# Nanobody variants against a plasmid stabilization system protein

The target is a plasmid stabilization system protein from Methanoregulaceae.

Target sequence: MYQIRLSRRAEKDLAAIPREHRIHIEQRLEEFAAHPEARHDVVKVRDSPKVAPRYRMRIGEYRATFFIFRDILLIEIITIGKKKNFDY

Starting nanobody, numbered sequentially along the chain: QWQLVESGGGLVQAGGSLRLSCTASGFTIGDFYVGWYRQTAGNEREWVALITDRGNTIYADSVKGRFTISRDNAKNTVYLQMNSLKPEDTAVYYCTAIDYIGPDTEIFYWGQGTPVTVSS

Predicted structure:
């Protein structure tokens, strides 16, 4: 079972998200950490230039980006936010 | 202006060691994800190592067990300790500070590079 740790940026991101969405995001991340082998809306982020492998999970309108440290069973969340949109 | 300055490169025999330094000025390096990359002529930059803002480290398979990335926040500096060097480690080494500003968006701030030559 993986542990979840937020980066400093991800802590700020999550705190700025309305409560109902924040609870849903936390639940989806915990479900992934508990059963990463199950089906999740997770993709490997394509990099240019090539960087350390990172992953992104879609959670409704939100995206969480993270690293997985398999040797220590840790998921470190880098950012949480909405996809860029045409808002105005 | 913000800068990253690499140092510590040079010529070394195979099996030897070098320690590269990456010193930030104008910003706090510990607030960023920091990576080391390397590049040979005619090729794309290759990721080598990463240290997160929480201090967790990730290595490319080709260097795992030989290279160690570390951070000294008091000196605003990230290091790459390179042991058991091989001729294929010959490259220009770059450090980068990475600002992840959104799920699909990151900004890379690059240093100028420091050349490393490993002779057989």
């Amino acid at each position: 079972m993986y542990q979840i740790r937020l980066s400093r940026r991800a802590e700020k991101d999550l705190a700025a998200i309305p409560r109902e969405h924040r609870i849903h995001i936390e639940q989806r991340l915990e479900e992934f950490a508990a059963h990463p082998e199950a089906r999740h809306d997770v993709v490997k982020v394509r990099d240019s230039p090539k960087v350390a492998p990172r992953y992104r999970m879609r959670i409704g309108e939100y995206r969480a980006t993270f690293f997985i440290f398999r040797d220590i069973l840790l998921i470190e969340i880098i950012t949480i936010g909405k996809k860029k949109n045409f808002d105005y | 202006q913000w800068q990253l300055v690499e140092s510590g490169g040079g010529l070394v025999q195979a099996g030897g060691s070098l320690r590269l330094s990456c010193t930030a000025s104008g910003f706090t390096i510990g607030d960023f994800y920091v990576g080391w990359y390397r590049q040979t002529a005619g090729n794309e930059r290759e990721w080598v190592a990463l240290i997160t803002d929480r201090g967790n480290t990730i290595y490319a398979d080709s260097v795992k067990g030989r290279f160690t990335i570390s951070r000294d926040n008091a000196k605003n500096t990230v290091y790459l300790q390179m042991n058991s060097l091989k001729p294929e480690d010959t490259a220009v080494y770059y450090c980068t500070a990475i600002d992840y500003i959104g799920p699909d968006t990151e900004i890379f701030y690059w240093g100028q590079g420091t050349p490393v030559t490993v002779s057989s």

All structures and binding outcomes here are computed predictions, not experimental measurements.

## CDR3 near target Arg9 and Thr79

Problem: Which is predicted to bind more strongly, the Gly102Glu variant or the starting design?

Solution: The starting design, which remains the running best. Gly102, in the binder's CDR3, only grazes target Arg9 and Thr79. The glutamate variant cannot be placed reliably on the target, so its contacts offer no explanation. The loop may need glycine's small size or backbone flexibility.

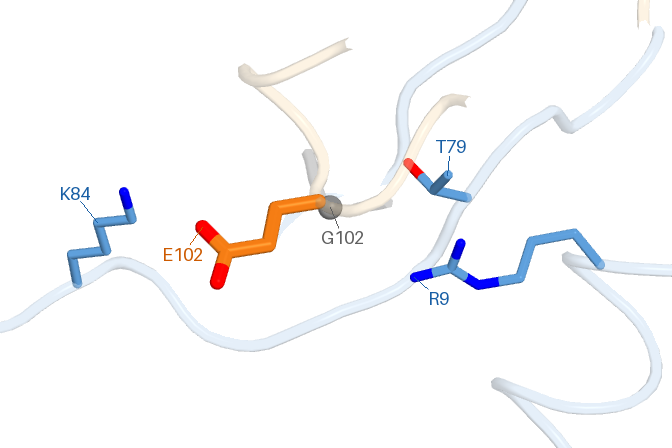
Gly102Glu near target Arg9, Thr79 and Lys84, with the old side chain gray, the new one orange and target residues blue. The close-ups each come from a single predicted structure, whose polar contacts are dashed; the description keeps to bonds found in a majority of the models.

## CDR1 and CDR2 around target Glu76

Problem: How does Arg54Tyr+Ile58Met rate as a change to binding?

Solution: It is predicted to be beneficial, and this design becomes the running best. In CDR2, Tyr54 keeps arginine's packing against target Arg5, Ser7 and Glu76 and its hydrogen bond to the Leu6 backbone. It gives up a salt bridge to target Glu11 but removes a positive charge from beside Arg8. Binder Met58 still lies against target Phe67 and Phe69, and meets Pro53 instead of Ala52. Flexible methionine may suit that nonpolar patch, though neither mutation is tested alone.

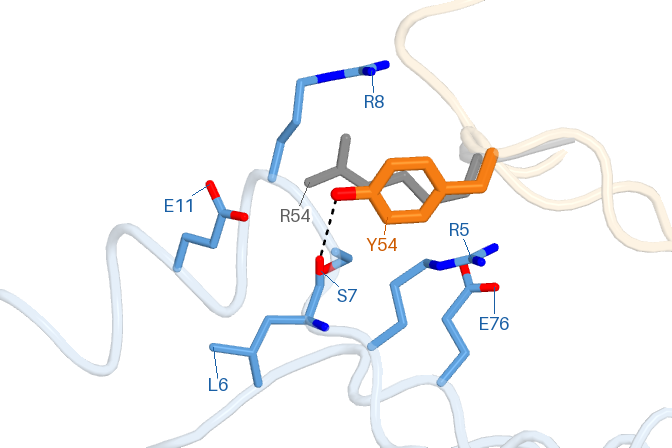
Arg54Tyr among target Arg5, Leu6, Ser7, Arg8, Glu11 and Glu76.

Problem: The Thr52Ser+Tyr54Arg variant and the running best bind about equally. True or false?

Solution: False; the variant is predicted to bind better and becomes the running best, with Met58 retained. In CDR2, Ser52 keeps threonine's hydrogen bond to target Glu76 while shedding its packing against Phe69 and Glu76. Binder Arg54 returns and restores the salt bridge to target Glu11. A smaller residue at 52 may let the loop settle more comfortably, but the credit cannot be divided between the mutations.

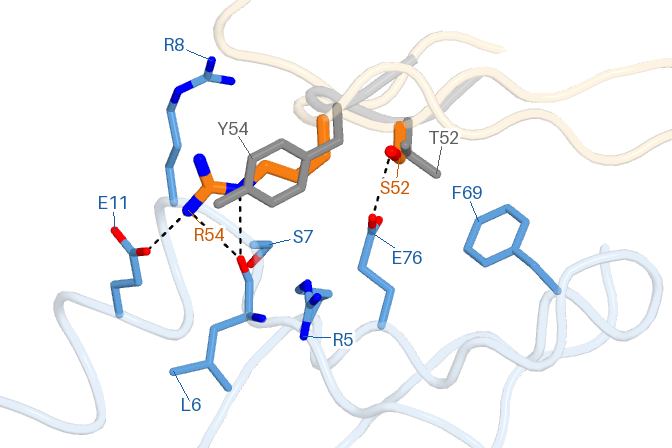
Thr52Ser+Tyr54Arg with target Leu6, Arg8, Glu11, Phe69 and Glu76.

Problem: What does Asp53Asn do to complex formation?

Solution: Complex formation is predicted to be disfavoured, so Asp53 stays. This CDR2 aspartate rests against target Ser7 and hydrogen bonds with Arg8, whereas asparagine merely brushes Ser7. Binder Gly30 also loses its backbone hydrogen bond to target Arg8, although binder Asp31 gains a salt bridge there. Aspartate's hold on this stretch of the target seems to outweigh any repulsion from nearby Glu76.

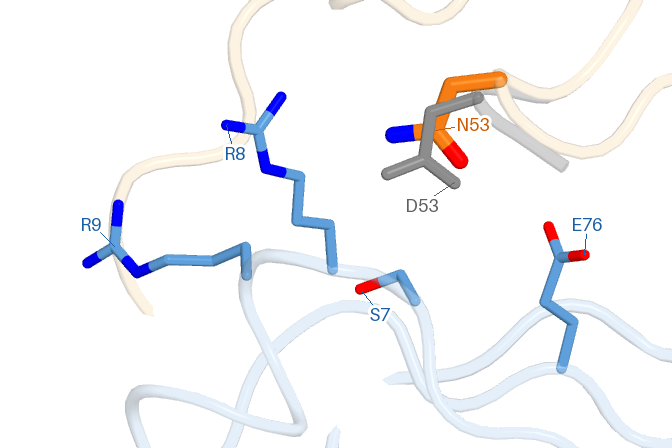
Asp53Asn beside target Ser7, Arg8, Arg9 and Glu76.

Problem: Is binding gained or reduced with Tyr33Phe?

Solution: Predicted binding is gained, and Phe33 joins the running best. The CDR1 ring still packs against target Ser7, Phe67 and Ile78, but the hydroxyl and its hydrogen bond to Glu76 are gone. Binder Asn56 picks up contact with target Leu74. Because binder Ser52 and Asn56 also hydrogen bond to target Glu76, the hydroxyl may cost more to bury than it returns.

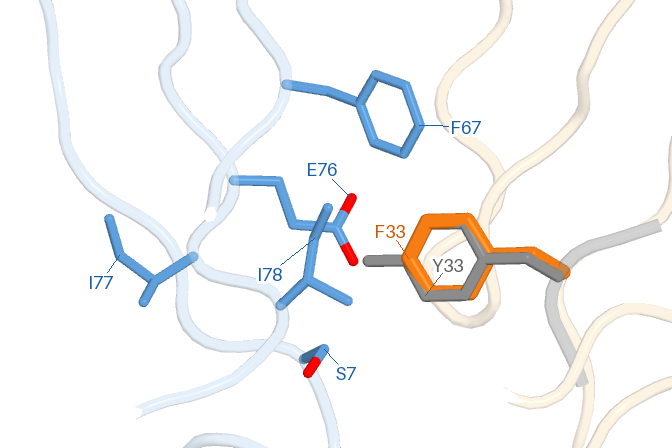
Tyr33Phe with target Ser7, Phe67, Glu76, Ile77 and Ile78.

Problem: Is Asp53Tyr+Arg54Tyr good or bad news for binding?

Solution: Bad news, by prediction, and the running best stands. In CDR2, Tyr53 loses aspartate's contacts with target Ser7 and Arg8 and only skims Glu76. Binder Tyr54 lies along target Arg5, Leu6 and Ser7 but cannot form the salt bridge to Glu11. Tyr54 has already appeared in an improved design, which points suspicion at position 53 without proving the case.

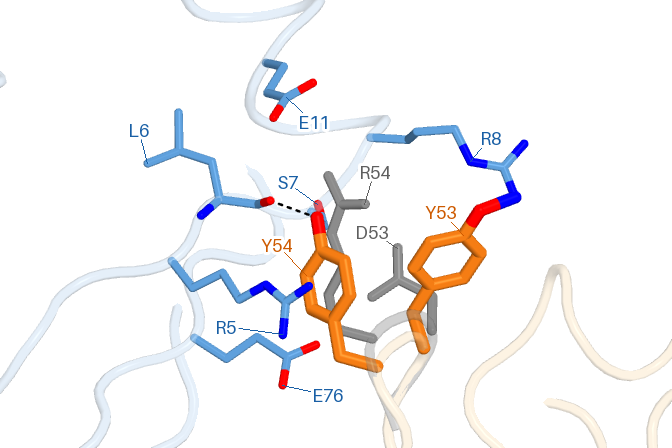
Asp53Tyr+Arg54Tyr near target Arg5, Leu6, Ser7, Arg8, Glu11 and Glu76.

## CDR3 and CDR2 along the target's strands

Problem: Which binds more strongly, the Asp104Phe variant or the running best?

Solution: Neither; they are predicted to be about equivalent, and Asp104 is kept. This CDR3 aspartate forms a salt bridge with target Arg56 and a backbone hydrogen bond to Arg46. Phenylalanine instead lies against target Arg56, Arg63 and Lys83. Aromatic rings pair well with long, positively charged side chains, so the new packing may roughly repay the lost polar contacts.

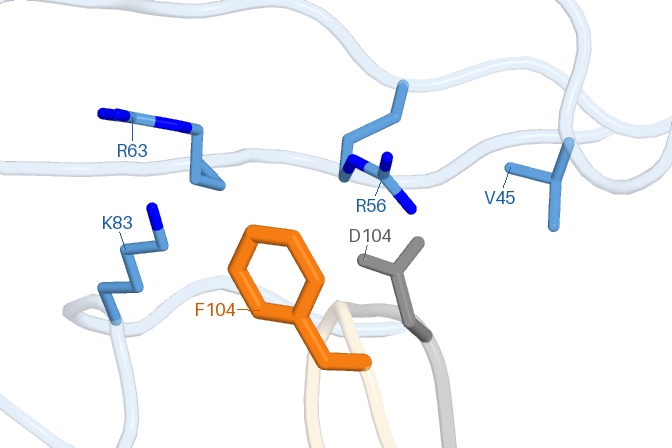
Asp104Phe among target Val45, Arg56, Arg63 and Lys83.

Problem: How does Ser52Thr+Tyr100Phe rate as a modification?

Solution: Most likely harmful to predicted binding, so it is set aside. In CDR2, Thr52 keeps the hydrogen bond to target Glu76 and adds packing there. In CDR3, Phe100 retains tyrosine's contacts with target Arg54, Phe67 and Ile78, and its backbone bonds to Arg9. These local contacts do not explain the decline. Farther away, binder Glu46 and Trp47 lose contacts with target Lys50, which may reflect a shift in how the nanobody sits.

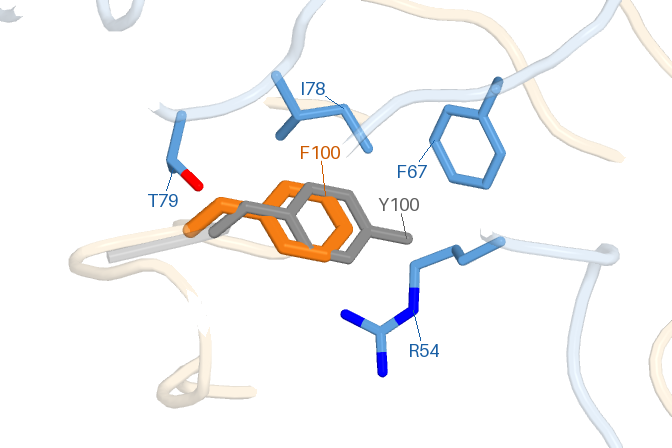
Tyr100Phe with target Arg54, Phe67, Ile78 and Thr79.

Problem: Asp53Gly+Tyr100Ile leaves binding about equal to that of the running best. True or false?

Solution: False; it is predicted to bind far worse and is dropped. Binder Gly53 loses the contacts with target Ser7 and the Arg8 backbone, and binder Gly30 again lets go of target Arg8. Binder Ile100 still reaches target Arg54, Phe67 and Ile78, though without a flat ring. The visible damage centres on position 53, but either mutation could contribute.

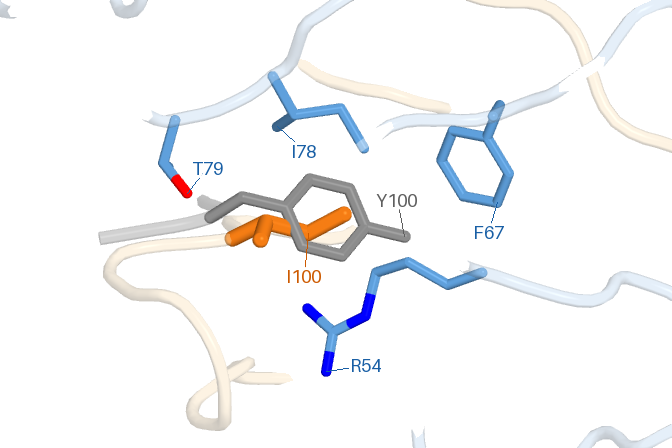
Tyr100Ile beside target Arg54, Phe67, Ile78 and Thr79.

Problem: What is the expected effect of Tyr100Leu on complex formation?

Solution: Complex formation is predicted to be strongly disfavoured, so Tyr100 stays. Tyrosine spans target Arg54, Phe67 and Ile78, while leucine packs only against Ile78. A new backbone hydrogen bond to target Arg9 does not make up the difference. This single mutation suggests that CDR3 needs a broad side chain here, able to cover both the arginine and its hydrophobic neighbours.

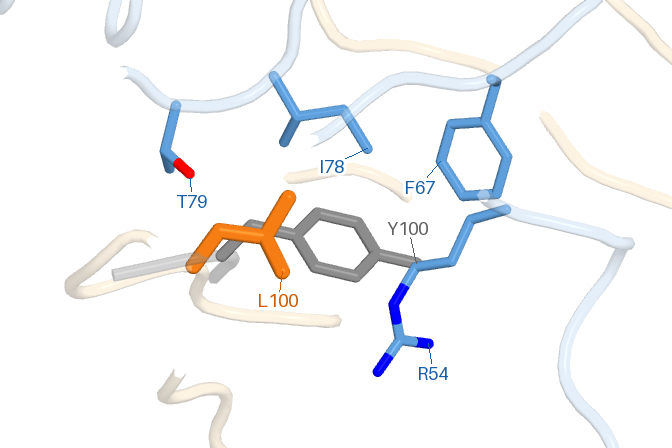
Tyr100Leu near target Arg54, Phe67, Ile78 and Thr79.

## CDR2 near target Glu11

Problem: Does Arg54Asp strengthen or reduce binding?

Solution: It greatly reduces predicted binding, and the binder keeps Arg54. That CDR2 arginine forms a salt bridge with target Glu11, hydrogen bonds to the Leu6 backbone and packs against Arg5 and Glu76. Aspartate does none of this and puts a negative charge near target Glu76. Since neutral tyrosine can serve here, short reach and repulsion probably matter beyond the loss of positive charge.

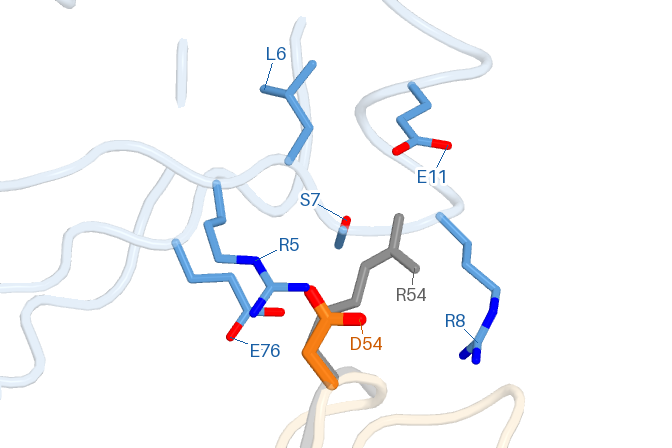
Arg54Asp among target Arg5, Leu6, Ser7, Arg8, Glu11 and Glu76.

## The patch around target Phe67 and its borders

Problem: Would Phe33Met+Gly102Gln be good or bad news for binding?

Solution: The prediction is very bad news, and neither mutation is kept. In CDR1, Met33 holds on to target Ile78 but loses the ring's contacts with Ser7 and Phe67. In CDR3, Gln102 reaches target Lys84, while neighbouring binder Pro103 and Asp104 lose backbone hydrogen bonds to target Thr65 and Arg46. Thinner packing and a displaced loop may both contribute.

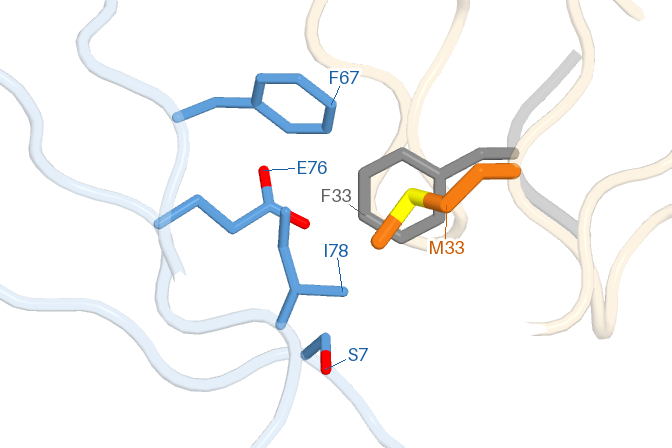
Phe33Met with target Ser7, Phe67, Glu76 and Ile78.

Problem: How does Ser52Tyr+Asp104Ser rank against the running best?

Solution: The running best is predicted to bind far more strongly and keeps its place. Its Ser52, in CDR2, hydrogen bonds to target Glu76, and its Asp104, in CDR3, pairs with target Arg56. The variant's placement is too uncertain to show what replaces these contacts. Position 104 tolerates phenylalanine, so crowding by tyrosine at 52 is a plausible but unconfirmed cause.

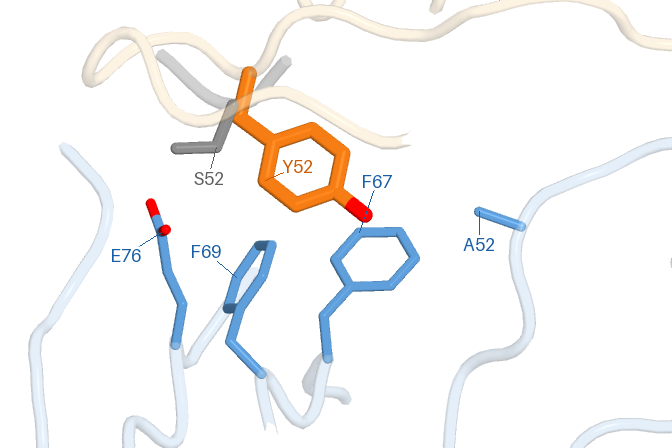
Ser52Tyr near target Ala52, Phe67, Phe69 and Glu76.

Problem: How should Phe33Pro+Met58Lys be rated for binding?

Solution: As very harmful, according to the prediction, so the running best is unchanged. Pro33 makes no lasting contact with the target and may also distort CDR1. In CDR2, Lys58 keeps target Phe69 and hydrogen bonds to the Ile68 backbone, but loses Pro53 and Phe67. Both mutations withdraw packing from target Phe67, a likely reason for the decline.

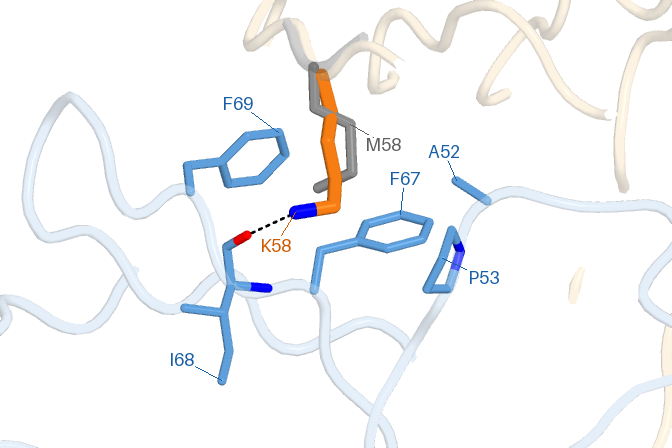
Met58Lys with target Ala52, Pro53, Phe67, Ile68 and Phe69.

Problem: The Thr57Gln+Ile101Phe variant binds about as well as the running best. True or false?

Solution: False; its predicted binding is far worse, and it is not carried forward. Position 57 in CDR2 hardly meets target Phe69 with either side chain, and position 101 in CDR3 keeps its backbone hydrogen bond to target Arg9. Binder Pro103 loses its backbone bond to target Thr65, but the contacts do not account for so large a drop.

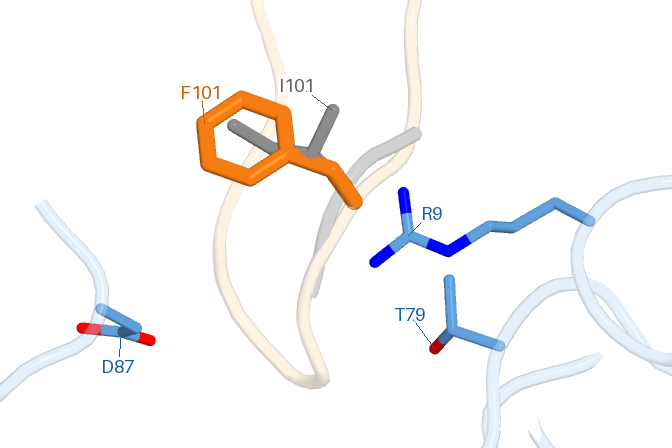
Ile101Phe near target Arg9, Thr79 and Asp87.

Problem: How does Gly102Arg+Glu106Leu affect complex formation?

Solution: It is predicted to disfavour it strongly, and both CDR3 mutations are discarded. Binder Glu106 forms salt bridges with target Arg46 and Arg54, which leucine exchanges for packing against Asp47 and Arg54. Binder Arg102 finds no stable partner. Together the mutations make the loop more positive beside an arginine-rich surface, which probably works against association.

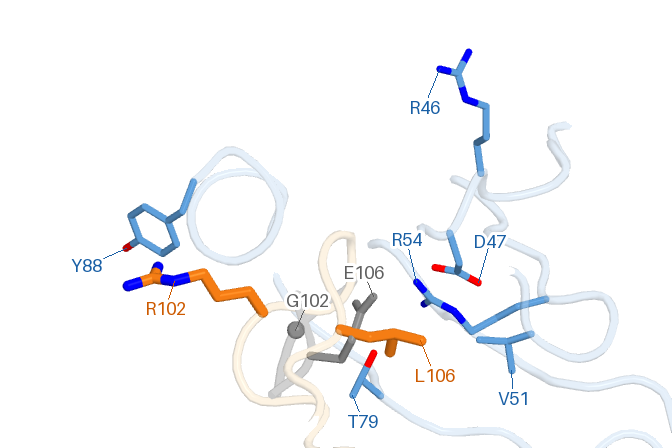
Gly102Arg+Glu106Leu with target Arg46, Asp47, Val51, Arg54, Thr79 and Tyr88.

Problem: Is binding gained or reduced with Phe33Leu+Leu50Ser?

Solution: Predicted binding is sharply reduced, and the running best stands. In CDR1, Leu33 touches target Phe67 but misses Ser7 and Ile78. In CDR2, Ser50 gives up leucine's packing against target Phe67 and only brushes Val51 and Ala52. The smaller side chains probably leave this hydrophobic patch poorly covered, though their separate costs are unknown.

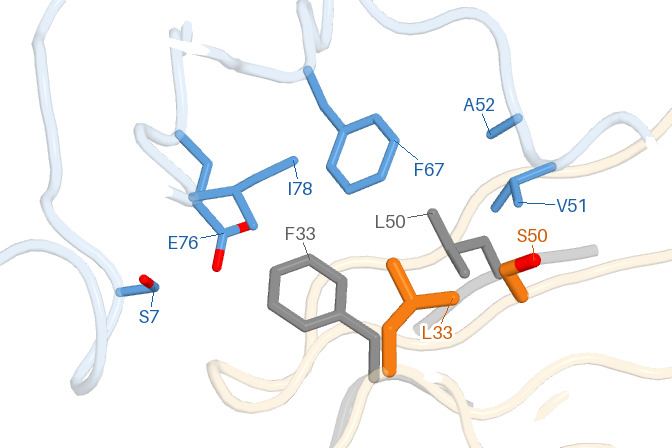
Phe33Leu+Leu50Ser with target Ser7, Val51, Ala52, Phe67, Glu76 and Ile78.

## The whole interface

The best design overall carries Tyr33Phe+Thr52Ser+Ile58Met and is predicted to bind far better than the starting nanobody.

Its sequence: QWQLVESGGGLVQAGGSLRLSCTASGFTIGDFFVGWYRQTAGNEREWVALISDRGNTMYADSVKGRFTISRDNAKNTVYLQMNSLKPEDTAVYYCTAIDYIGPDTEIFYWGQGTPVTVSS

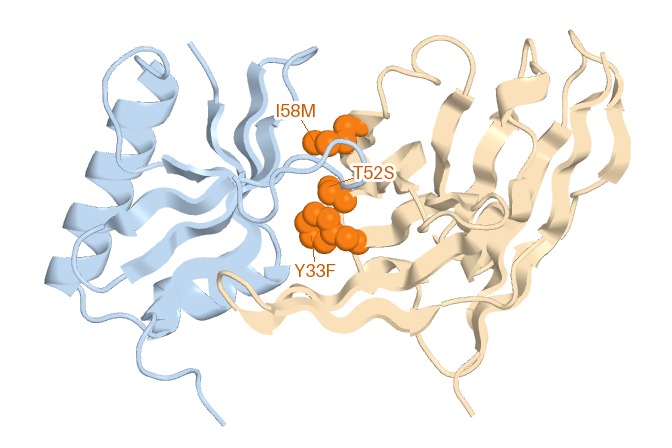
The final complex, with the target pale blue, the binder pale orange and the side chains that differ from the start as orange spheres.

The predictions favour a binder that covers target Phe67, Phe69 and Ile78 with aromatic and nonpolar side chains: phenylalanine at 33, leucine at 50, methionine at 58 and tyrosine at 100. Single mutations support the choices at 33 and 100, while the evidence for 50 and 58 comes only from pairs. Framework Trp47 extends the packing onto target Val51, Ala52 and Pro53.

Around this patch, they favour well-placed polar groups. Binder Ser52 and Asn56 hydrogen bond to target Glu76, binder Asp53 holds the backbone of target Arg8, and a long side chain at binder position 54 reaches the target's Leu6 backbone, with arginine also pairing with Glu11. In CDR3, Asp104 and Glu106 meet target arginines, although phenylalanine serves about as well at 104.

The predictions argue against non-aromatic residues at binder positions 33 and 100, replacing Asp53, aspartate at 54, and long side chains in place of Gly102. With less certainty, because the mutations come in pairs, they also discourage bulk at 52, polar residues at 50 and 58, removing the charge at 106, and Thr57Gln+Ile101Phe.